Side-chain swaps in a minibinder against a Bacteroidota leucine carboxyl methyltransferase

The target, a leucine carboxyl methyltransferase or possibly one domain of it: MEKQPRDFNTISPSARALLLMKGLTDIPFAREAARLMMAPEPYVPDYNTKEPWFWARLVHFENRYHSIDQLLQGITHQHILELSSGFSFRGLAAVQQQALHYIDTDLPDLIATKQRFLHDLQQHLPPAKGQLETLPLNALDEQQFTAVTGRFAEGPLTIVNEGLLMYLDQQEKSVLCSLIRKTLETRGGYWITADIYIKRDRESEQAAGTEDQLSSFFAQHRINDNMFNSFDDAAAFFREAGFEIDKEAEPDYTRLTAFNHLLKNADSAMLERMRHRGKIHATWRLRLR

The starting minibinder, 87 residues long: GEGDSLAELVEKLSRVVRASKGSDSPEVKAEIDRLVKLIIKKVNSGDVSEDEMQQTLSAFISLDVKNPGLFPDEVIQFLFKEFKALQ

Modelled complex:
């Protein structure tokens, strides 16, 4: 018997906490959105009281954001669908720079809040070059998925996600893969996912993750159980689902504002741990086999 | 060569490493070693800003993460120490 559906329809503490962390970076619109999230209270970025491991976590999230943009480079398709975008404003940034059609999606309550934020953010921007739509979507619901993808004109589609797959069990991942595969079989295009995580020792991860809402949220949702055992196992999973890896993102810490803060606050021992930690995450651009 | 800025040397190093795609040819290894030595020499000259050091260290760590073992620990530790000295 399948477990009861998890309810992500409210703004989760982790989505709020992640946005407030991202407000310390140059991720497009993150600081402005953090101010809107905190209103009517002020958002005062605090660079001076954070432990080095806070910066290490933020470096991961900043790198993850940019890794998708890296894999979007060189794609000439003008259609992008983002699944479970949270308070990422990649779509707004994209349509300000390019004549493309971006559909940005998440569950209804998050999208309602995000639409209010977008109203404020867009008031002070020049006219967009592209078209942005912000729509509710349960990415596992075939009728909703088909309705959203049907809004694009003919042609290839790039589907992107960040912060999604680690919340899905194996059956849910297979459902999503089937929906994406069917869409790409008809349209062509790519799937870019920033969610290729490899299991770590749970005890070590809990000890390193100290007291914050993100660590508690991960434990509640059994995030580690939904990760892959190895990159080879992840590749095999997507291959069985009908995909192959077209490209893998390369880290570029020169672009990361959080990395400067990490380096200023870390000592040699922490740097060596980071260098020798081993790779536990990847962002992949997938295509049909 | 020796007339290149620190940023130019780091960019050349990045291009060589990425173009090699993990090749272990003696020519590629020699060019990497040559560029690393020039970068260390430029840093040792003492005419390097905090921003230049941060960018250099960040570039080395980026390449190191992609290519584990590419740089000796001593090289990374040297660059980190020089960055911290500018704080």
């Amino acid at each position: 018997m399948e477990k009861q559906p998890r309810d992500f329809n409210t703004i989760s503490p982790s989505a709020r906490a992640l946005l407030l962390m991202k407000g310390l970076t140059d991720i497009p619109f993150a600081r402005e959105a953090a101010r809107l999230m905190m209103a009517p209270e002020p958002y005062v970025p605090d660079y001076n009281t954070k432990e080095p491991w806070f910066w290490a976590r933020l470096v991961h999230f900043e790198n993850r954001y940019h890794s998708i943009d890296q894999l979007l480079q060189g794609i000439t398709h003008q259609h992008i669908l983002e699944l479970s975008s949270g308070f990422s404003f990649r779509g707004l940034a994209a349509v300000q720079q390019q004549a493309l059609h971006y559909i940005d999606t998440d569950l209804p309550d998050l999208i309602a809040t995000k639409q209010r934020f977008l109203h404020d953010l867009q008031q002070h921007l020049p006219p967009a070059k592209g078209q942005l739509e912000t729509l509710p979507l349960n990415a596992l619901d075939e009728q909703q998925f088909t309705a959203v993808t049907g809004r694009f004109a003919e042609g290839p589609l790039t589907i992107v996600n960040e912060g999604l797959l680690m919340y899905l069990d194996q059956q849910e991942k297979s459902v999503l893969c089937s929906l994406i595969r069917k869409t790409l079989e008809t349209r062509g295009g790519y799937w870019i996912t920033a969610d290729i995580y490899i299991k770590r020792d749970r005890e070590s991860e809990q000890a390193a993750g100290t007291e914050d809402q993100l660590s508690s949220f991960f434990a509640q949702h059994r995030i580690n159980d939904n990760m892959f055992n190895s990159f080879d196992d992840a590749a095999a999973f997507f291959r069985e689902a009908g995909f192959e890896i077209d490209k893998e993102a390369e880290p570029d810490y020169t672009r990361l504002t959080a990395f400067n803060h990490l380096l200023k606050n870390a000592d040699s021992a922490m740097l060596e741990r980071m260098r020798h930690r081993g790779k536990i995450h990847a962002t992949w651009r997938l295509r049909l086999r | 060569g020796e007339g290149d800025s620190l940023a130019e040397l780091v960019e050349k190093l990045s291009r060589v490493v990425r173009a090699s795609k993990g090749s272990d040819s003696p020519e590629v290894k020699a060019e990497i070693d040559r560029l690393v030595k020039l970068i260390i020499k430029k840093v040792n000259s003492g005419d390097v800003s905090e921003d230049e050091m941060q960018q250099t260290l960040s570039a080395f760590i980026s390449l190191d993460v992609k290519n584990p073992g590419l740089f000796p620990d001593e090289v990374i530790q040297f660059l980190f120490k020089e960055f911290k000295a500018l704080q």

The site was a mostly helical stretch of the target from Glu250 to His276; all lower residue numbers below belong to the binder. Binder helix 3 lay across Tyr253, Thr254 and Phe259, while helix 4 covered Leu263, Lys264 and Leu271. Salt bridges reached Glu250, Lys264 and Arg275. All structures and binding effects were model predictions, and experiments might show something different. Each mutant was built on, and compared with, the best design so far, the incumbent.

1. Phe71 to Val was assessed against the starting design, and its predicted binding was judged equivalent. This loop phenylalanine had only grazed Arg275, and valine found no lasting partner, so the ring apparently contributed little. The starting design remained the incumbent.

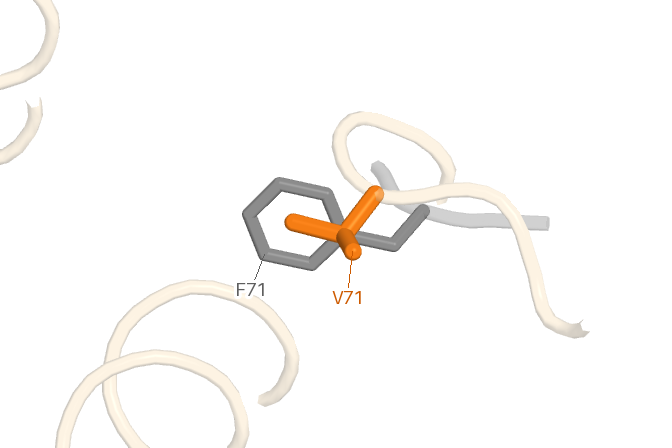
Phe71 to Val, with no target residue near enough to draw; close-ups show the old side chain in gray, the new one in orange and target residues in blue. Dashes in these pictures mark polar contacts in a single prediction; the text follows the consensus of the predictions, so the two can differ.

2. Carrying Ile61 to Trp, the binder formed a stronger modelled interaction than the incumbent did. From helix 3, isoleucine had rested against Tyr253 and Phe259. The indole kept both and extended to Leu271, Met274 and Arg275, probably covering hydrophobic surface that the shorter side chain could not reach. Elsewhere, the Phe71 backbone gained a hydrogen bond to Arg275, and Gln77 lost one to Ser268. This mutant became the incumbent.

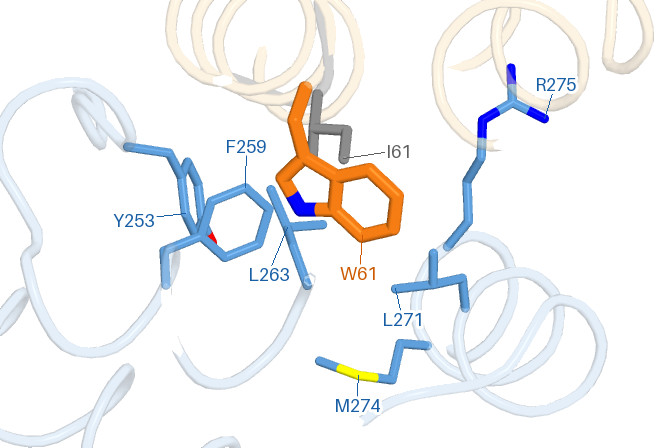
Ile61 to Trp, with target Tyr253, Phe259, Leu271, Met274 and Arg275.

3. Phe80 to Tyr left the predicted hold on the target looser. In helix 4, the phenyl ring had nestled among Leu263, Asp267, Ser268 and Leu271, whereas tyrosine kept only Leu271. Hydrogen bonds from Phe71 to Arg275 and from Asp73 to His276 also went. The added hydroxyl may have been hard to accommodate without displacing the ring, and Phe80 stayed.

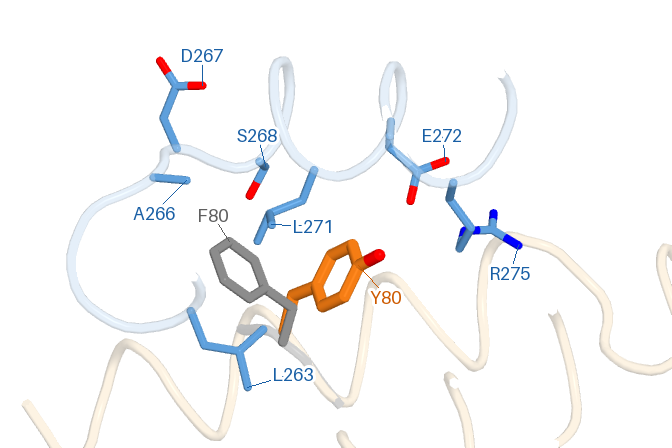
Phe80 to Tyr, with target Leu263, Asp267, Ser268 and Leu271.

4. Ser58 to Ile was computed to be unfavorable for binding. Serine, in helix 3, had sat against Tyr253, Thr254 and Phe259, and isoleucine added Leu263. Along the same helix, however, Glu50 lost its salt bridge to Lys264, and Gln55 and Ser62 lost their hydrogen bonds to the target backbone. The branched side chain plausibly wedged the helix out of position. The swap was dropped.

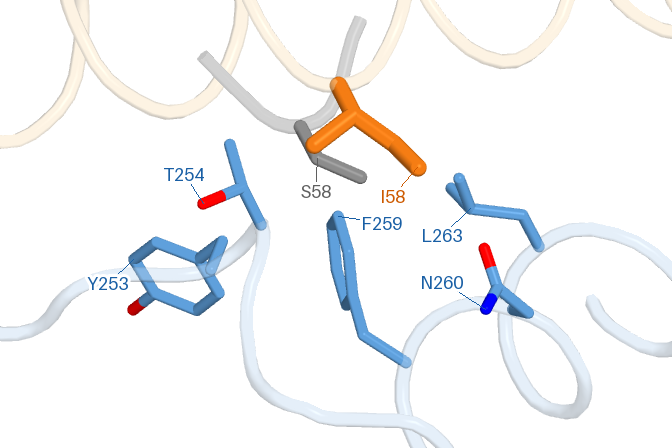
Ser58 to Ile, with target Tyr253, Thr254, Phe259 and Leu263.

5. So here was the story with Phe71 to Gln plus Gln87 to Asp: the mutant was predicted to bind far worse. Previously, the Phe71 backbone had bonded to Arg275 and the C-terminal Gln87 had brushed Lys264. The mutant could not be placed reliably on the target, so there were no new contacts to explain the drop or apportion blame. Neither swap was kept.

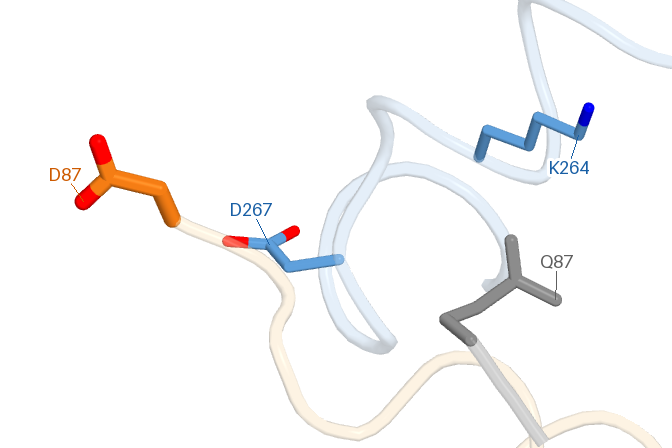
Gln87 to Asp, with the mutant laid onto the earlier design's pose beside target Lys264 and Asp267.

6. Ser58 to Val with Gln87 to Asp was set against the incumbent, and its computed binding was judged far worse. Valine kept serine's neighbors, but Glu50, Gln55 and Ser62 lost the same polar links as with isoleucine, again suggesting crowding. Asp87 made no stable contact. It had also featured in the previous large drop, but was never tested alone, so its share was uncertain. The incumbent stood.

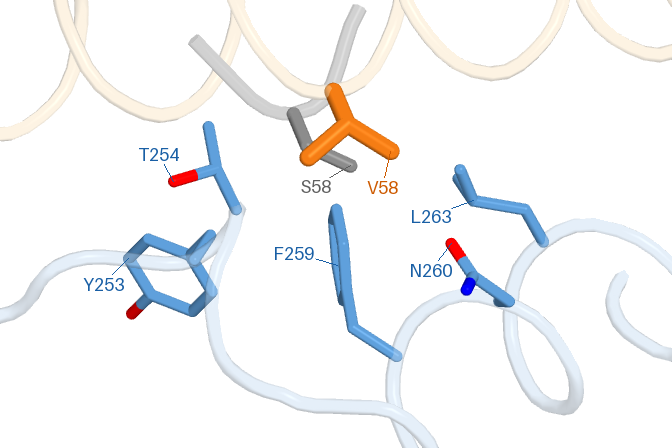
Ser58 to Val, with target Tyr253, Thr254 and Phe259.

7. With Gln55 to Thr and Ser58 to Gly, the binder's modelled interaction roughly matched the incumbent's. Thr55 gave up the hydrogen bond to the Thr254 backbone, and Gly58 only skimmed serine's former neighbors. Meanwhile, Arg18 gained a salt bridge to Glu250 and Val65 settled against Pro251, perhaps in compensation. Removing bulk at position 58 seemed easier to tolerate than adding it, though neither swap was carried forward.

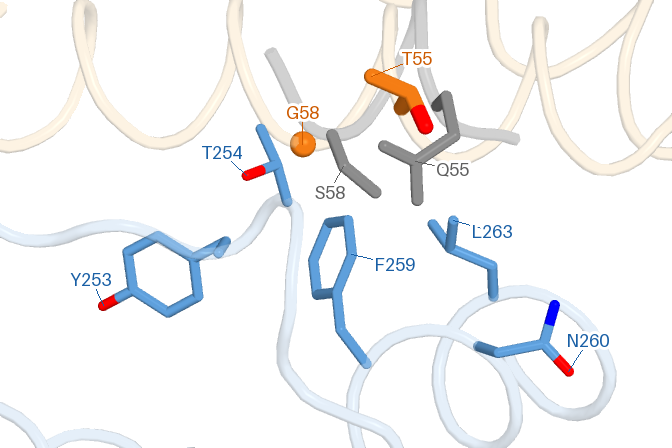
Gln55 to Thr and Ser58 to Gly, with target Tyr253, Thr254 and Phe259.

8. Ser58 to Thr loosened the binder's predicted grip. Threonine touched the same target residues as serine, yet the Glu50 salt bridge and the hydrogen bonds from Gln55 and Phe71 disappeared. Since threonine retained a hydroxyl, the likely trouble was branching at the beta carbon, shared with valine and isoleucine. The swap was set aside.

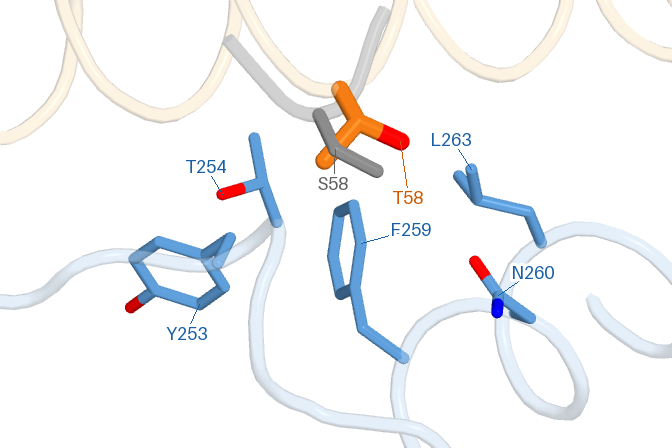
Ser58 to Thr, with target Tyr253, Thr254 and Phe259.

9. Ser58 to Ala together with Lys66 to Leu was predicted to favor binding. Alanine preserved the packing against Tyr253, Thr254 and Phe259 without adding a branch. Farther along helix 3, Leu66 gave up lysine's salt bridge to Glu250 and lay against both Glu250 and Pro251. Arg18, from helix 1, paired with Glu250 instead and hydrogen-bonded to the Pro251 backbone, while Val65 also met Pro251. A closer fit to this target loop may explain the gain, although neither swap was isolated. The pair entered the incumbent.

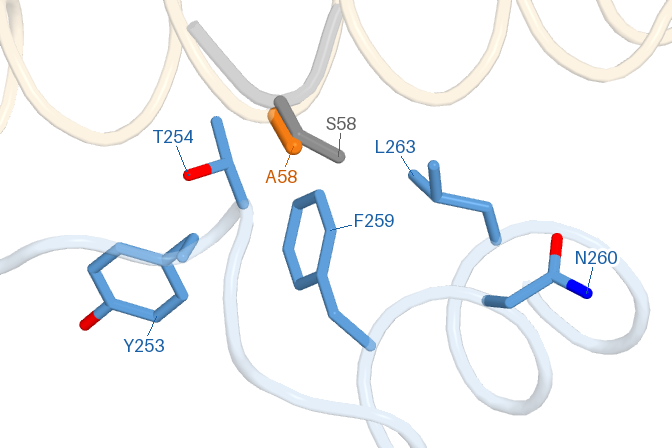
Ser58 to Ala, with target Tyr253, Thr254 and Phe259.

10. As for Phe71 to Tyr, the mutant was expected to bind about the same. The backbone hydrogen bond to Arg275 vanished and tyrosine made no persistent contact, suggesting that this bond mattered little. Phe71 was retained.

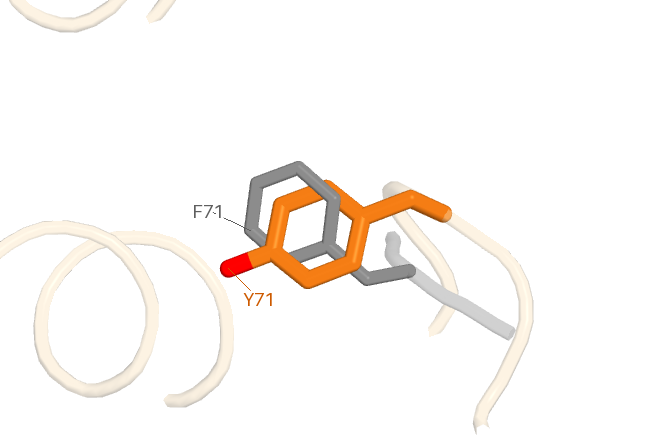
Phe71 to Tyr, with no target residue close enough to be drawn.

11. Gln54 to Thr with Ala59 to Val was weighed against the incumbent, and its predicted binding was judged better. Both swaps lay in helix 3. Glutamine had simply leaned on Asn260, whereas threonine also hydrogen-bonded to it, and Glu50 gained a bond to the same asparagine. Val59, like alanine, only grazed Thr254, and Gln55 lost its bond to the backbone there. The new polar pairing offered a plausible explanation, but the two swaps could not be separated. This mutant became the incumbent.

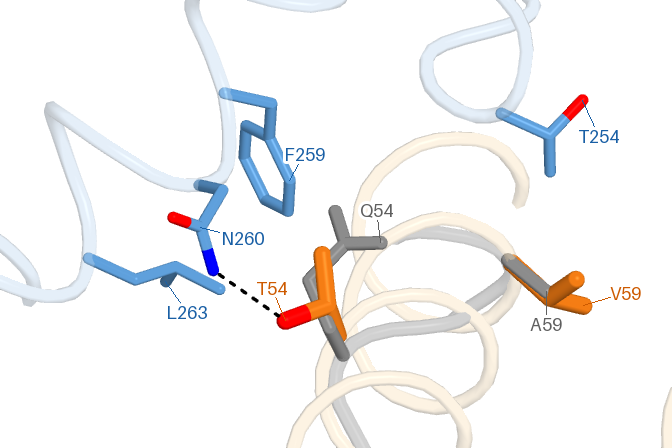
Gln54 to Thr and Ala59 to Val, with target Thr254, Phe259, Asn260 and Leu263.

12. Bearing Leu66 to Ile and Phe80 to Trp, the binder made a weaker computed interaction than the incumbent. Ile66 kept leucine's contacts with Glu250 and Pro251. Trp80 held Asp267, Ser268 and Leu271 but lost Leu263, and Lys84 no longer bonded to the backbone of Leu263 or Ala266. The larger ring may have shifted helix 4, though a cost from Ile66 could not be excluded. Both were discarded.

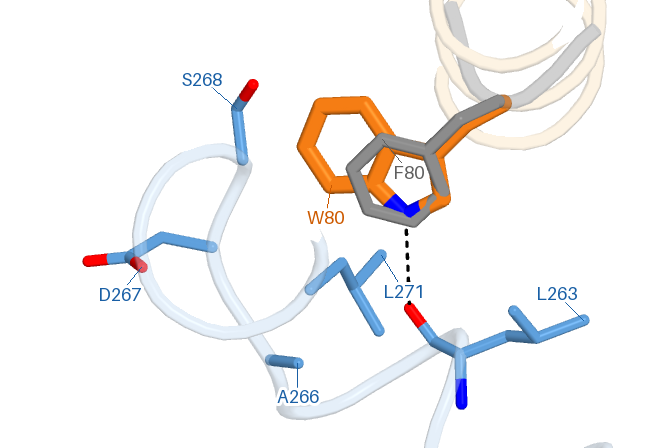
Phe80 to Trp, with target Leu263, Ala266, Asp267, Ser268 and Leu271.

13. Leu57 to Phe with Phe80 to Gly left the modelled hold looser. Phe57, in helix 3, kept Leu263 and reached Leu271, but glycine abandoned all of Phe80's packing. Trp61 and Ser62 gained contacts, while Arg18 lost its salt bridge and Glu50 lost its links to Asn260 and Lys264. A ring at position 57 apparently could not replace the one at 80, and glycine may also have destabilized helix 4. The incumbent was unchanged.

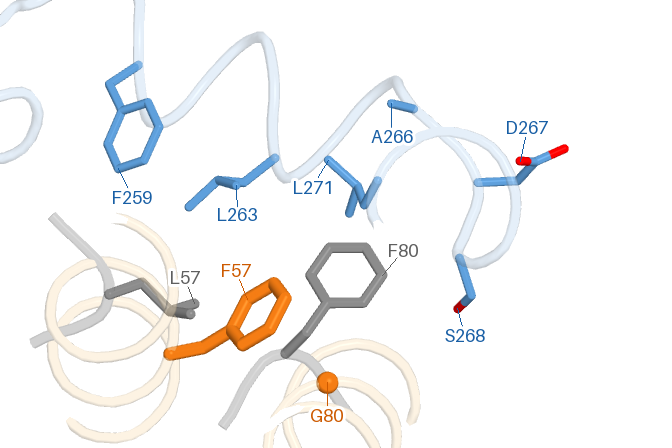
Leu57 to Phe and Phe80 to Gly, with target Phe259, Leu263, Asp267, Ser268 and Leu271.

14. Gln55 to Asn was neutral for predicted binding. Glutamine by now made only glancing contact with Thr254, and the shorter amide did likewise, so there was probably little to lose. The swap was not adopted.

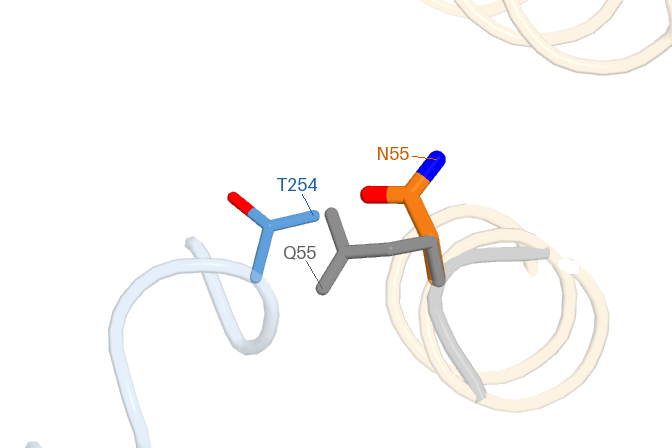
Gln55 to Asn, with target Thr254.

15. Here was how Leu57 to Val went: the mutant was computed to bind about as well as the incumbent. Valine kept Leu263 and added Phe259. Phe80 lost Leu263, Asp267 and Ser268 but met Glu272, as did Gln77, and Asp64 pressed against Arg275. These gains may have offset the losses, but the contacts did not clearly explain why disturbing Phe80 was harmless here. Leu57 stayed.

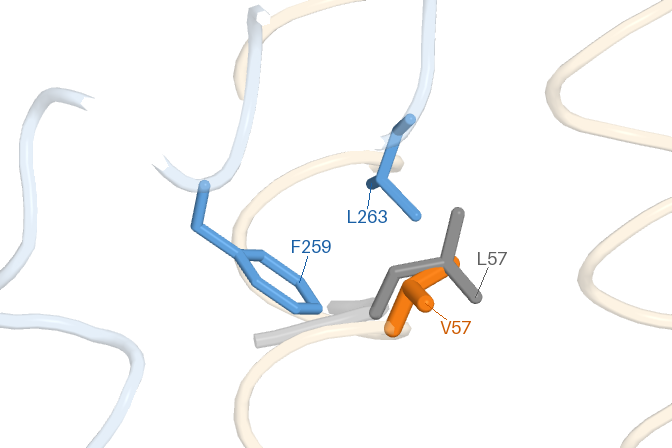
Leu57 to Val, with target Phe259 and Leu263.

16. Leu57 to Asp with Lys84 to Phe was compared with the incumbent, and its predicted binding was judged far worse. No trustworthy arrangement of the complex emerged, leaving only the old contacts as clues. Aspartate would have put a charge against hydrophobic Leu263, and phenylalanine in helix 4 could not have replaced lysine's hydrogen bonds to the backbone of Leu263, Lys264 and Ala266. Either or both could have been responsible, and neither was kept.

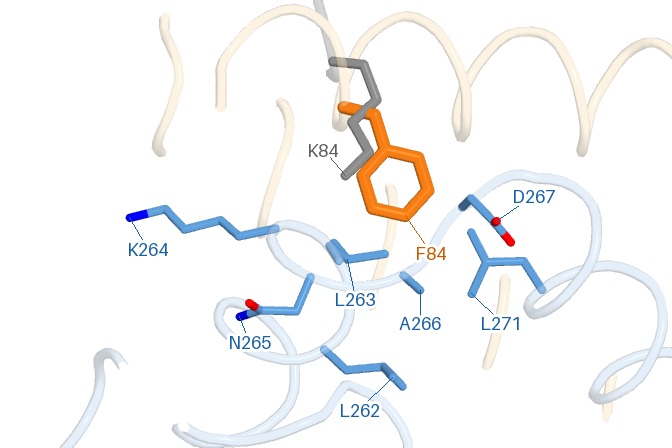
Lys84 to Phe, with the mutant laid onto the earlier design's pose beside target Leu263, Lys264 and Ala266.

The best design overall was mutant 11, which was predicted to bind far better than the start. It carried Gln54 to Thr, Ser58 to Ala, Ala59 to Val, Ile61 to Trp and Lys66 to Leu, all in helix 3, and its interface was modelled with confidence.

Its sequence: GEGDSLAELVEKLSRVVRASKGSDSPEVKAEIDRLVKLIIKKVNSGDVSEDEMTQTLAVFWSLDVLNPGLFPDEVIQFLFKEFKALQ

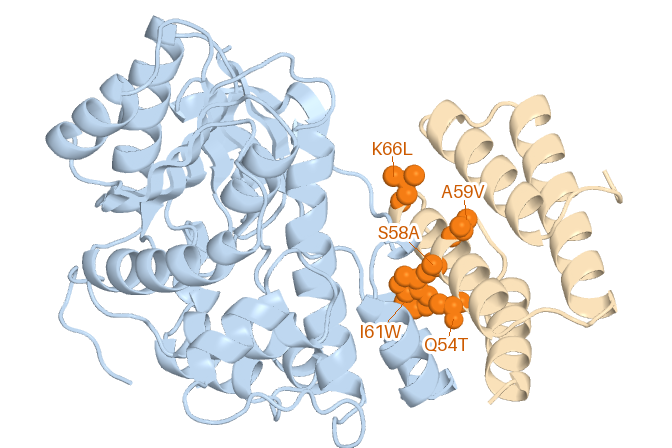
The whole final complex, with the target in pale blue, the binder in pale orange and side chains that differ from the start as orange spheres.

The predictions favored a hydrophobic center with carefully sized side chains. Tryptophan at binder position 61, spanning target Tyr253, Phe259, Leu271, Met274 and Arg275, gave the only gain traceable to a single swap. Position 58 suited a small residue such as alanine, position 80 suited phenylalanine, and position 57 accepted leucine or valine against Leu263.

Around that center, the favored design placed Leu66 on Pro251, Arg18 by Glu250, and Thr54 and Glu50 at Asn260. It kept Asp64 and Asp73 paired with Arg275, and Lys84 bonded to the target backbone. Positions 55 and 71 were indifferent to the single swaps tried.

The predictions argued against beta-branched residues at 58 and tyrosine at 80. With less certainty, because these came only in paired swaps, they also disfavored tryptophan or glycine at 80, aspartate at 57 or 87, and phenylalanine at 84.